The target is a FabA-like domain protein.

Target sequence: MSHNPDAGRSRSPDEIAALLPHQYPFRFVDEVTRYEPGQRLEARFRPELLRPMYGYAQTVPSTVMIEGLAQAAVLFVQLETKPLAPGEIPLLGKAEASVRREASWREPLLYDIRPIRMTCSQAILSGTMSGADGGVLATATLCVAVAEGAGDERSGP

Starting binder sequence: GDKKVKASYRDPEKPKNGVLILIGIKEEGDNNVAIANVFRNGFLIKEVEIPVAPLSEKIEDPRQDAWVEEEDGVDYLIVEVRYNGKLKTYRVKL

Structure prediction before any mutation:
């Protein structure tokens, strides 16, 4: 089961768009490749597909790498919790990361997100970004909170 | 080597006037450096690095904000960094 993407259920770009508020071209997760409830999420980002938006940049900017880790962390939280009600948004409260080097545009990037602590209102997670050769490019500690919608308790159909 | 970066969201769902900015603070050399990647209509148009404080001045709980202002036909990136009870504002021509 753990080796079957569908046991942790692979998620396509359209399914990810339903879980994240981010829009093209600022969505930096292409696929969830493995999800183990309560334990971890593995995801992939192919930066080459966004390369035309980055002009002369020779590498994936470190701010983008950290944002991608944050988006993967938000995905983990979204899968662990009830779907957001209208008016609720996932909030990245803080991200602190060490970036060893900026990623090349041609290599797929792998996210590994694991919970450190989760409560009903926030999560602290560790994230690791690896390149195609398995080398670690960045690590992060991420704090994600969900703000409850105070004035909108009804979800539309 | 390893660089520490703190990131924050800047309107990831609805870029203001087609502009979105990803911003963070990293350690580089002997300085804490704010970095900003400025996107217009989805395209990266500039990466800006702004020294904020020497590493000898420990930055605790930094918060950053950034936006674009136009003056006399020229666009400027405005970066505010709050740390250690201080506010610093930087203005960088784009």
């Amino acid at each position: 089961m753990s080796h079957n993407p569908d046991a942790g259920r692979s998620r396509s770009p359209d399914e990810i768009a339903a879980l994240l508020p981010h829009q093209y071209p600022f969505r930096f997760v292409d696929e969830v490749t493995r999800y183990e409830p309560g334990q971890r999420l593995e995801a992939r980002f192919r930066p080459e597909l966004l390369r035309p938006m980055y002009g002369y940049a020779q590498t994936v900017p470190s701010t983008v790498m950290i944002e991608g880790l944050a988006q993967a962390a938000v995905l983990f939280v979204q899968l662990e919790t009830k779907p957001l009600a209208p008016g609720e948004i996932p909030l990245l409260g803080k991200a602190e990361a060490s970036v060893r080097r900026e990623a090349s545009w041609r290599e797929p990037l792998l996210y590994d997100i694991r919970p450190i602590r989760m409560t009903c209102s926030q999560a602290i997670l560790s994230g690791t970004m690896s390149g195609a050769d398995g080398g670690v490019l960045a690590t992060a500690t991420l704090c994600v909170a969900v703000a409850e919608g105070a004035g909108d308790e009804r979800s539309g159909p | 080597g390893d660089k520490k970066v703190k990131a924050s969201y800047r309107d990831p769902e609805k870029p203001k006037n087609g502009v979105l900015i990803l911003i963070g603070i990293k350690e580089e050399g002997d300085n804490n450096v704010a970095i900003a990647n400025v996107f217009r209509n989805g395209f990266l148009i500039k990466e800006v690095e702004i020294p904020v404080a020497p590493l000898s001045e420990k930055i605790e709980d930094p918060r950053q904000d950034a936006w674009v202002e136009e003056e006399d036909g020229v666009d400027y990136l405005i970066v505010e960094v709050r740390y250690n009870g201080k506010l610093k504002t930087y203005r960088v021509k784009l």

All structures and binding effects described here come from computational prediction rather than measurement.

The first step introduces p.Phe39Trp in binder strand 3, and the variant's predicted affinity sinks far below that of the starting design. Phe39 rests against target Phe26 and Tyr54, whereas the tryptophan variant cannot be placed reliably on the target. The larger indole ring may fit these aromatic partners less well. The starting design remains the template, meaning the best design so far and the basis for the next step.

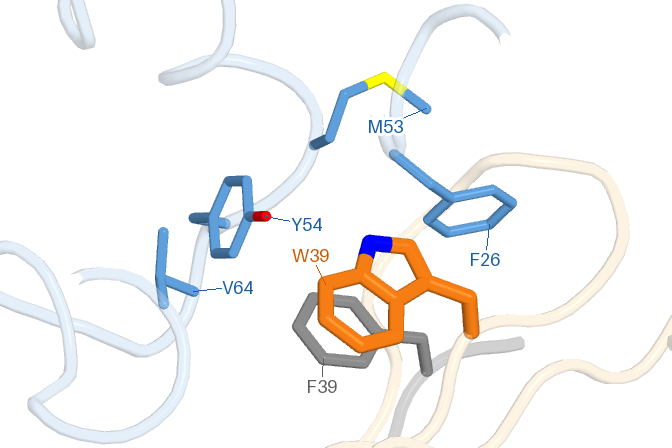
The p.Phe39Trp site, with the old side chain in gray, the new one in orange, and target Phe26, Met53, Tyr54 and Val64 in blue. Each close-up shows one of several predicted models, with close polar atoms joined by dashes; the description keeps to bonds found in a majority of the models.

In terms of modelled binding, p.Pro12Leu makes the binder superior to the template. In the loop after binder strand 1, Pro12 only grazes target His22. Leucine settles against both His22 and Glu67 of the target, and binder Asp2 gains a contact with target Arg100. The longer nonpolar side chain plausibly reaches surface that proline misses in this version of the loop. The substitution is carried forward.

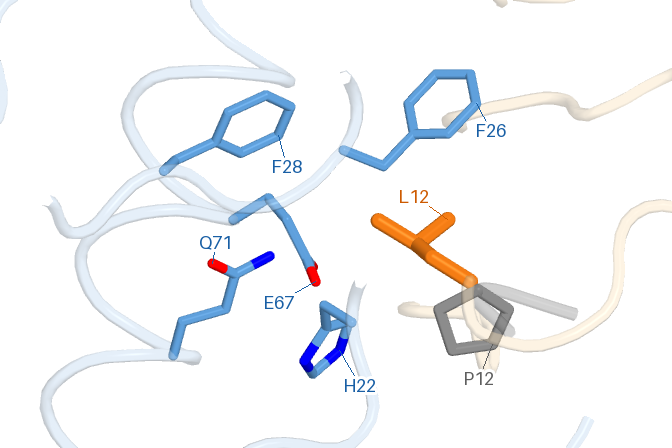
The p.Pro12Leu site beside target His22, Phe26, Phe28, Glu67 and Gln71.

Swapped into the template, p.Tyr9Arg is predicted to impair binding. Tyr9, in binder strand 1, lightly touches target Leu92 and Pro157, while arginine finds no lasting partner and the binder shifts position. Binder Leu12 trades target Glu67 for Leu91, and binder Glu13 leaves target Pro21. The tyrosine may therefore help seat the strand and the loop after it, despite its light contacts, and it is retained.

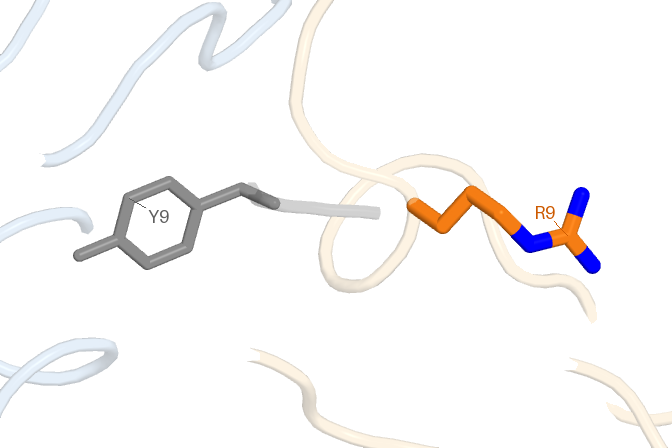
The p.Tyr9Arg site, with the earlier binder superimposed on the variant's pose.

With p.Asp2Met, p.Phe39Tyr and p.Lys46Gln together, affinity is expected to fall far below the template's. In the template, binder Asp2 hydrogen-bonds to target Ser98 and lies against Arg100, binder Phe39 meets target Phe26 and Tyr54, and Lys46 in binder strand 4 has no stable partner. The variant has no dependable bound arrangement. A hydroxyl added to the aromatic cluster could be costly, as could the loss of the aspartate, but the effects cannot be separated. None of the substitutions is kept.

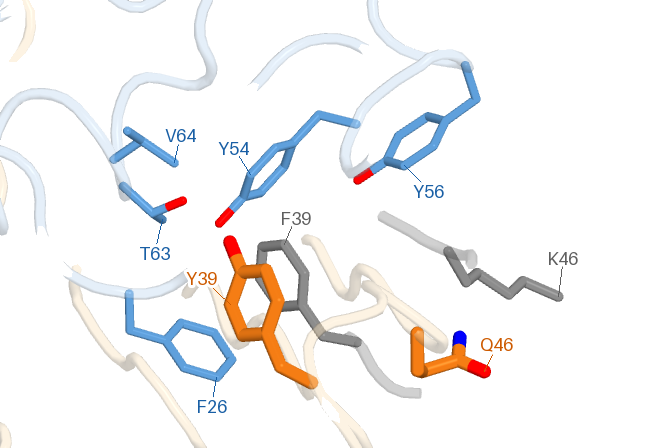
The p.Phe39Tyr and p.Lys46Gln sites with target Phe26, Tyr54, Tyr56, Thr63 and Val64.

Combining p.Asp11Lys, p.Glu13Asp and p.Glu47Arg makes the binder far inferior to the template in predicted binding. Of the original binder residues, only Glu13 holds a steady contact, with target Pro21; Asp11 in the same loop and Glu47 in strand 4 hold none. The variant's placement is uncertain, and these contacts do little to explain so large a loss. The charge reversals might disturb the binder's own structure. The template stands.

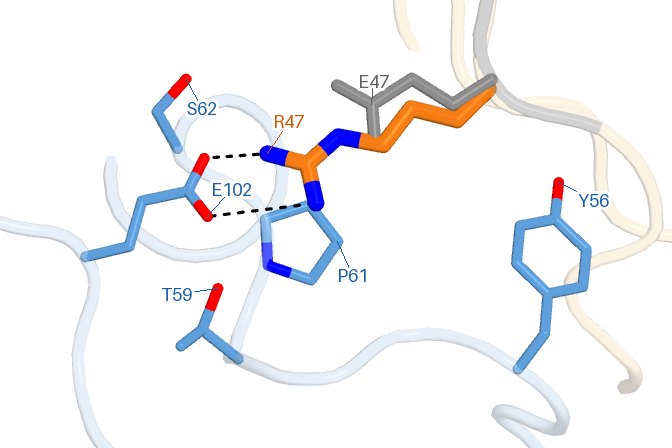
The p.Glu47Arg site near target Tyr56, Thr59, Pro61, Ser62 and Glu102.

Introduced alone, p.Phe39Met severely impairs computed binding. The phenyl ring that lies against target Phe26 and Tyr54 gives way to a flexible chain, and no convincing complex emerges. Since methionine is also nonpolar, hydrophobicity alone appears insufficient. Together with the tryptophan result, this suggests a preference for the size and flat shape of phenylalanine, which stays.

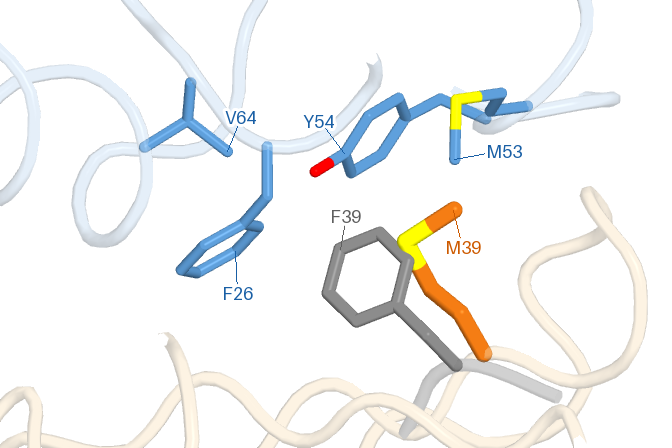
The p.Phe39Met site among target Phe26, Met53, Tyr54 and Val64.

The p.Asn37Ile variant's predicted affinity drops far below that of the template. Asn37, in binder strand 3, forms a hydrogen bond with target Thr63. The isoleucine side chain cannot make such a bond, and the variant has no well-defined position on the target. Covering the threonine hydroxyl without offering it a polar partner is a likely penalty, and Asn37 is retained.

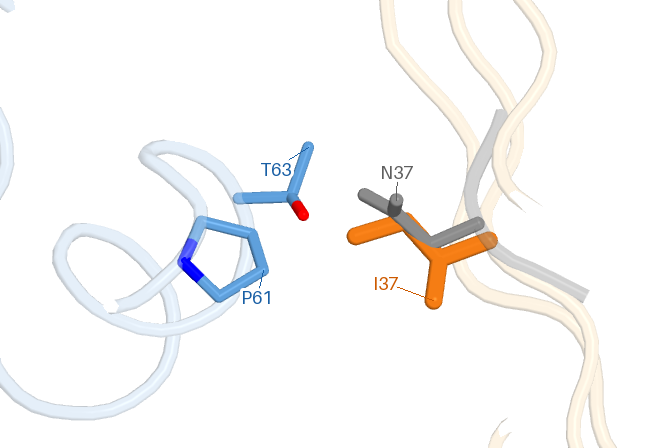
The p.Asn37Ile site next to target Pro61 and Thr63.

In modelled binding, p.Arg10Leu, p.Leu12Lys and p.Phe39Ile together leave the binder far inferior to the template. Beforehand, binder Arg10 brushes target Glu67, binder Leu12 lies against target His22 and Glu67, and binder Phe39 engages target Phe26 and Tyr54. Afterward, the complex is too uncertain for contacts to be assigned. The earlier results at position 39 make loss of the ring a plausible cause, although the loop changes may contribute. The set is discarded.

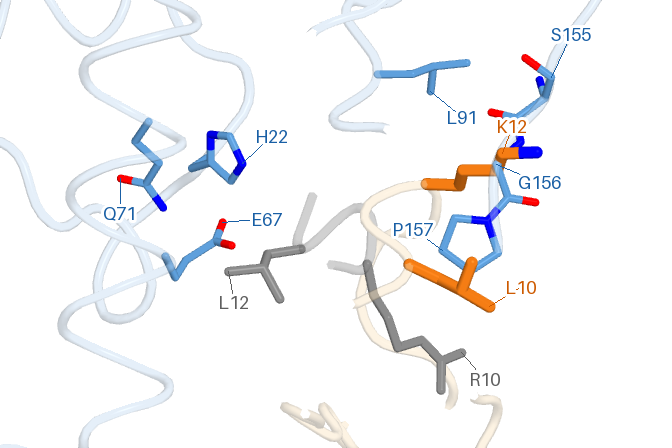
The p.Leu12Lys and p.Arg10Leu sites, overlaid on the earlier design's pose, with target residues including His22, Glu67, Gln71 and Leu91.

Placed in the template together, p.Phe39Trp, p.Ile45Gly and p.Arg63Met are predicted to weaken binding greatly. Here binder Trp39 keeps target Phe26 and Tyr54 as partners and adds Val64. Gly45 in binder strand 4 skims target Tyr56, where isoleucine has no steady contact. In binder strand 5, Met63 gives up the arginine's hydrogen bond to the target Gly156 backbone and its contact with Pro157. Binder Leu22 gains target Glu67, but binder Leu12 loses both that residue and His22. Tryptophan can thus be accommodated in this model, yet added contacts do not guarantee a better design. No single substitution can be blamed, and none is kept.

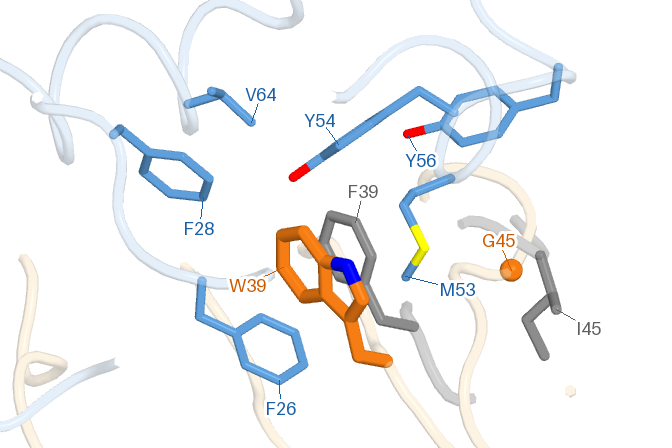
The p.Phe39Trp and p.Ile45Gly sites with target Phe26, Phe28, Met53, Tyr54, Tyr56 and Val64.

The p.Tyr9Asp variant's computed affinity sinks far below the template's. A short, charged side chain replaces the ring that grazes target Leu92 and Pro157, and the binder no longer adopts a reliable pose. Because arginine and aspartate both do worse here, the position seems to suit a large uncharged residue better than either charge. Aspartate's poor fit to β-strands may add to the cost. Tyr9 stays.

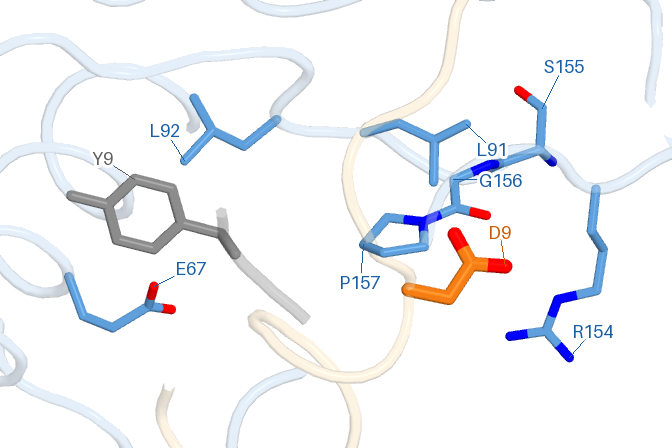
The p.Tyr9Asp site, overlaid on the earlier design's pose, with target residues including Glu67, Leu91, Leu92 and Pro157.

As a binder of the target, the p.Val5Ile variant is predicted to be superior to the template. In binder strand 1, both residues lean on target Ile66 and pair through the backbone with target Ala97. Elsewhere, binder Glu13 loses its contact with target Pro21. No new partner accounts for the gain, but isoleucine's extra carbon may fill the space beside Ile66 more fully while preserving the β-branching that suits a strand. The substitution enters the template.

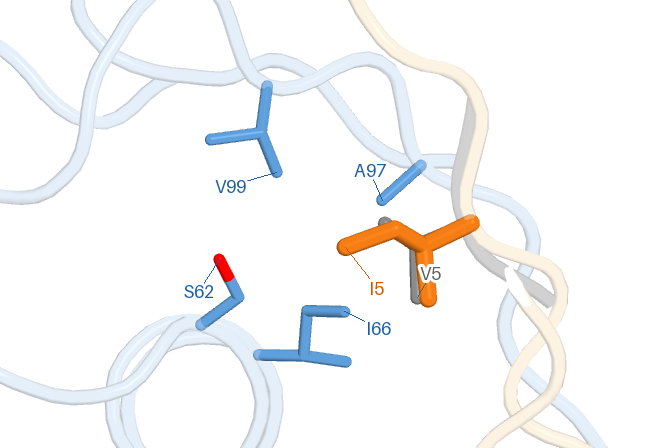
The p.Val5Ile site beside target Ser62, Ile66, Ala97 and Val99.

Swapped in at the same position, p.Ile5Lys sharply impairs predicted binding. Isoleucine provides nonpolar contact with target Ile66 next to the backbone bond with Ala97, whereas the lysine variant yields no trustworthy complex. A charge is presumably hard to accommodate in this hydrophobic spot. Ile5 is retained.

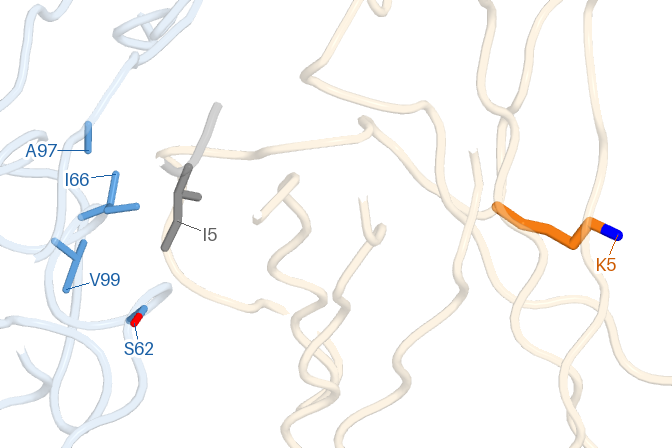
The p.Ile5Lys site, overlaid on the earlier design's pose, with target Ser62, Ile66, Ala97 and Val99.

The p.Lys6Arg variant's affinity is expected to stay about level with the template's. Either side chain extends from binder strand 1 to lie along target Glu96. Both are long and positively charged, which probably makes them interchangeable beside this acidic residue. The template keeps Lys6.

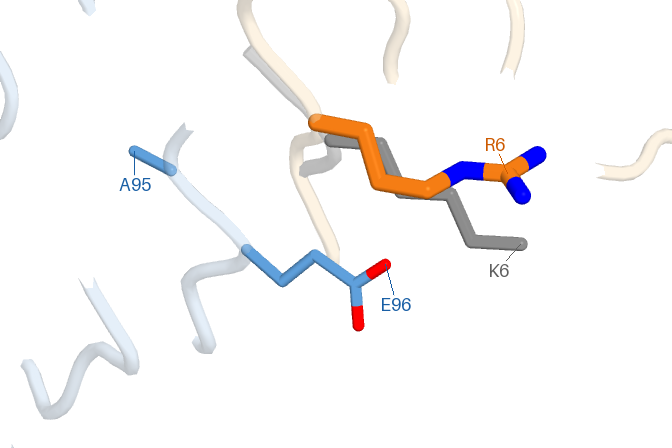
The p.Lys6Arg site next to target Ala95 and Glu96.

In computed binding, p.Asp2Leu, p.Leu20Met and p.Ile23Tyr together leave the binder roughly on par with the template. Binder Leu2 loses the salt bridge that aspartate makes with target Arg100. In binder strand 2, Met20 preserves leucine's contact with target Phe26, while Tyr23 drops a marginal one with target Thr63. Binder Asn37 gains a contact with target Pro61. The salt bridge thus appears dispensable in this combination, although gains and losses may cancel. The template is unchanged.

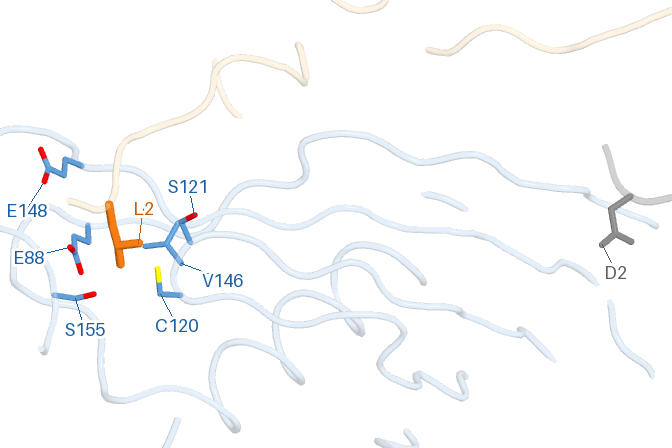
The p.Asp2Leu site, with the earlier binder superimposed on the variant's pose and target Glu88, Cys120, Ser121, Val146, Glu148 and Ser155 drawn.

Introduced into the template, p.Arg10Tyr does not appreciably alter modelled binding. At this binder loop position, arginine and tyrosine alike only brush target Leu91 and Leu92. The similar showing of such different side chains suggests that neither contributes much. Arg10 remains.

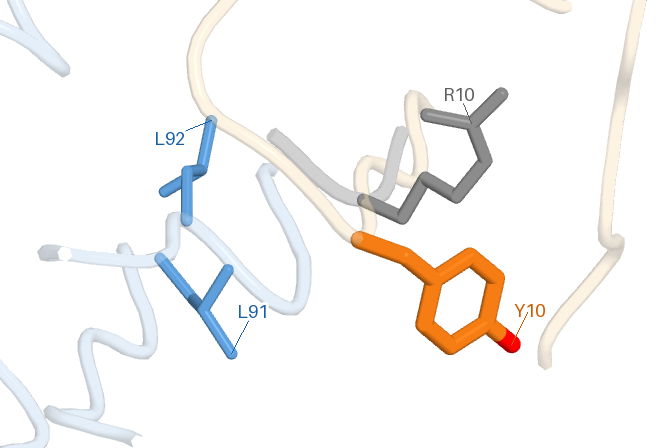
The p.Arg10Tyr site near target Leu91 and Leu92.

With p.Lys3Gln, p.Glu13Pro and p.Gly42Lys together, predicted affinity rises above the template's. Gln3 in binder strand 1 keeps lysine's backbone hydrogen bond with target Val99. Binder Pro13 rests against target Glu67, where the glutamate has no steady partner. In the loop before binder strand 4, Lys42 sits against target Pro25, replacing glycine's faint contacts with Pro25, Phe26 and Met53. Binder Ser8 also gains a hydrogen bond to the target Gly93 backbone. A loop stiffened by proline and fuller packing at position 42 are both plausible contributors, but neither is tested alone. All three substitutions are carried forward.

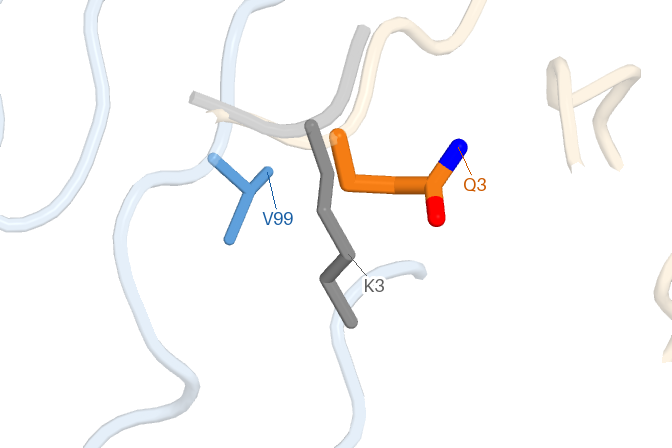
The p.Lys3Gln site beside target Val99.

Taken together, p.Ile5Leu, p.Leu12Phe and p.Leu22Ala make the binder far inferior to the template in expected binding. Binder Leu5 retains target Ile66 and the backbone bond to Ala97, and adds Ser62. Binder Phe12 meets target Glu67 instead of leucine's partners, Pro21 and Leu91. In binder strand 2, Leu22 covers target Thr63, Val64 and Glu67, whereas alanine scarcely reaches Thr63. A gap over this target helix is a likely explanation, though the other changes may share responsibility. The set is not kept.

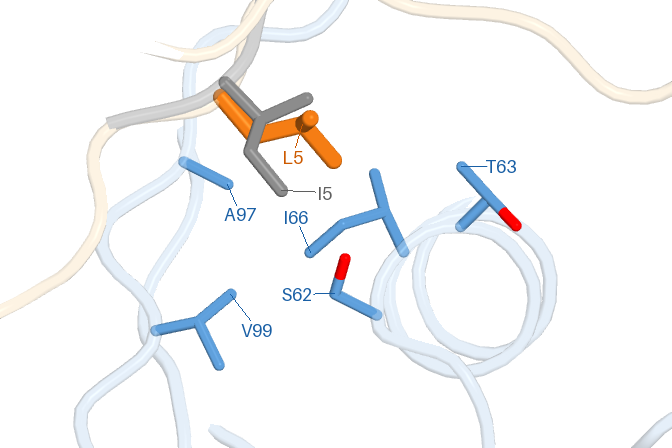
The p.Ile5Leu site among target Ser62, Thr63, Ile66, Ala97 and Val99.

Swapped into the template, p.Leu12Pro, which restores the starting residue, leaves predicted binding essentially unaltered. Proline keeps the contact with target Leu91 and exchanges Pro21 for Ile89, while binder Ser8 loses its bond to target Gly93. Leucine's earlier advantage therefore seems to depend on context, perhaps because binder Pro13 now supplies a contact with target Glu67. The template retains Leu12.

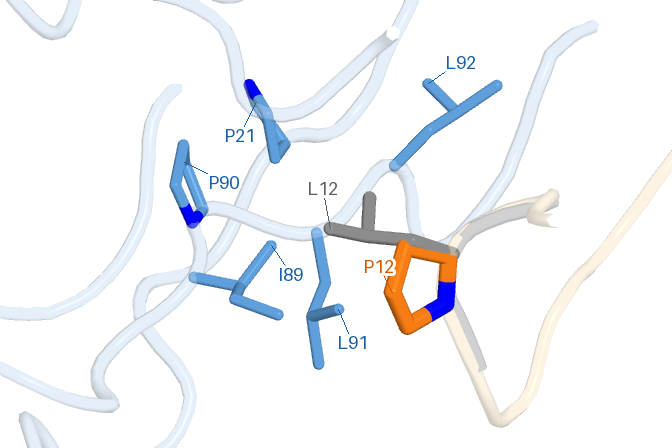
The p.Leu12Pro site with target Pro21, Ile89, Pro90, Leu91 and Leu92.

The best design overall carries p.Lys3Gln, p.Val5Ile, p.Pro12Leu, p.Glu13Pro and p.Gly42Lys. It is predicted to bind far better than the starting design, and its interface is modelled with confidence.

Final binder sequence: GDQKIKASYRDLPKPKNGVLILIGIKEEGDNNVAIANVFRNKFLIKEVEIPVAPLSEKIEDPRQDAWVEEEDGVDYLIVEVRYNGKLKTYRVKL

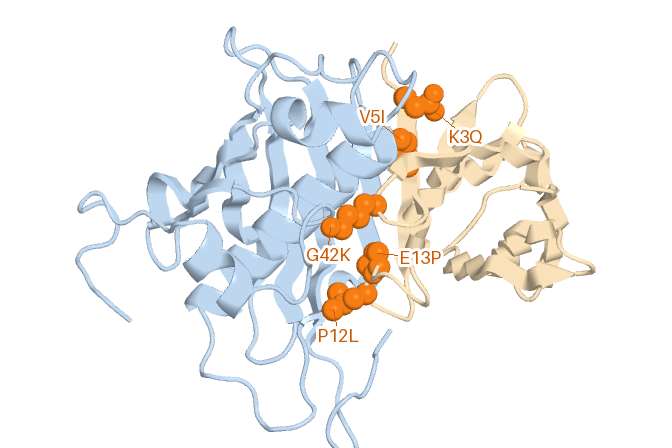
The whole final complex, with the target in pale blue, the binder in pale orange and the side chains that differ from the start as orange spheres.

The predictions favor a binder whose first strand pairs with the target's strand, through backbone hydrogen bonds from binder positions 3, 5, 7 and 9 to target Val99, Ala97, Ala95 and Gly93. Along this binder strand, position 5 suits a branched nonpolar side chain against target Ile66, with isoleucine ahead of valine, and position 9 suits tyrosine. Over the target helix around Thr63, the favored design combines nonpolar binder Leu22 and Ile35 with a hydrogen-bonding Asn37. Binder Phe39 is the preferred partner for target Phe26 and Tyr54, flanked by binder Leu20 on Phe26 and by binder Phe43 and Leu44 on target Met53 and Tyr54.

Binder Pro13 and Lys42 are favored as part of a set with Gln3, and in that background position 12 accepts leucine or proline. The models also tolerate arginine at binder position 6, tyrosine at 10, and the combined changes at 2, 20 and 23. They argue against lysine at 5, a charge of either sign at 9, isoleucine at 37 and every tested replacement of Phe39. Shrinking binder Leu22 and reversing the charges at binder positions 11 and 47 also look unfavorable, although that evidence comes only from combined substitutions.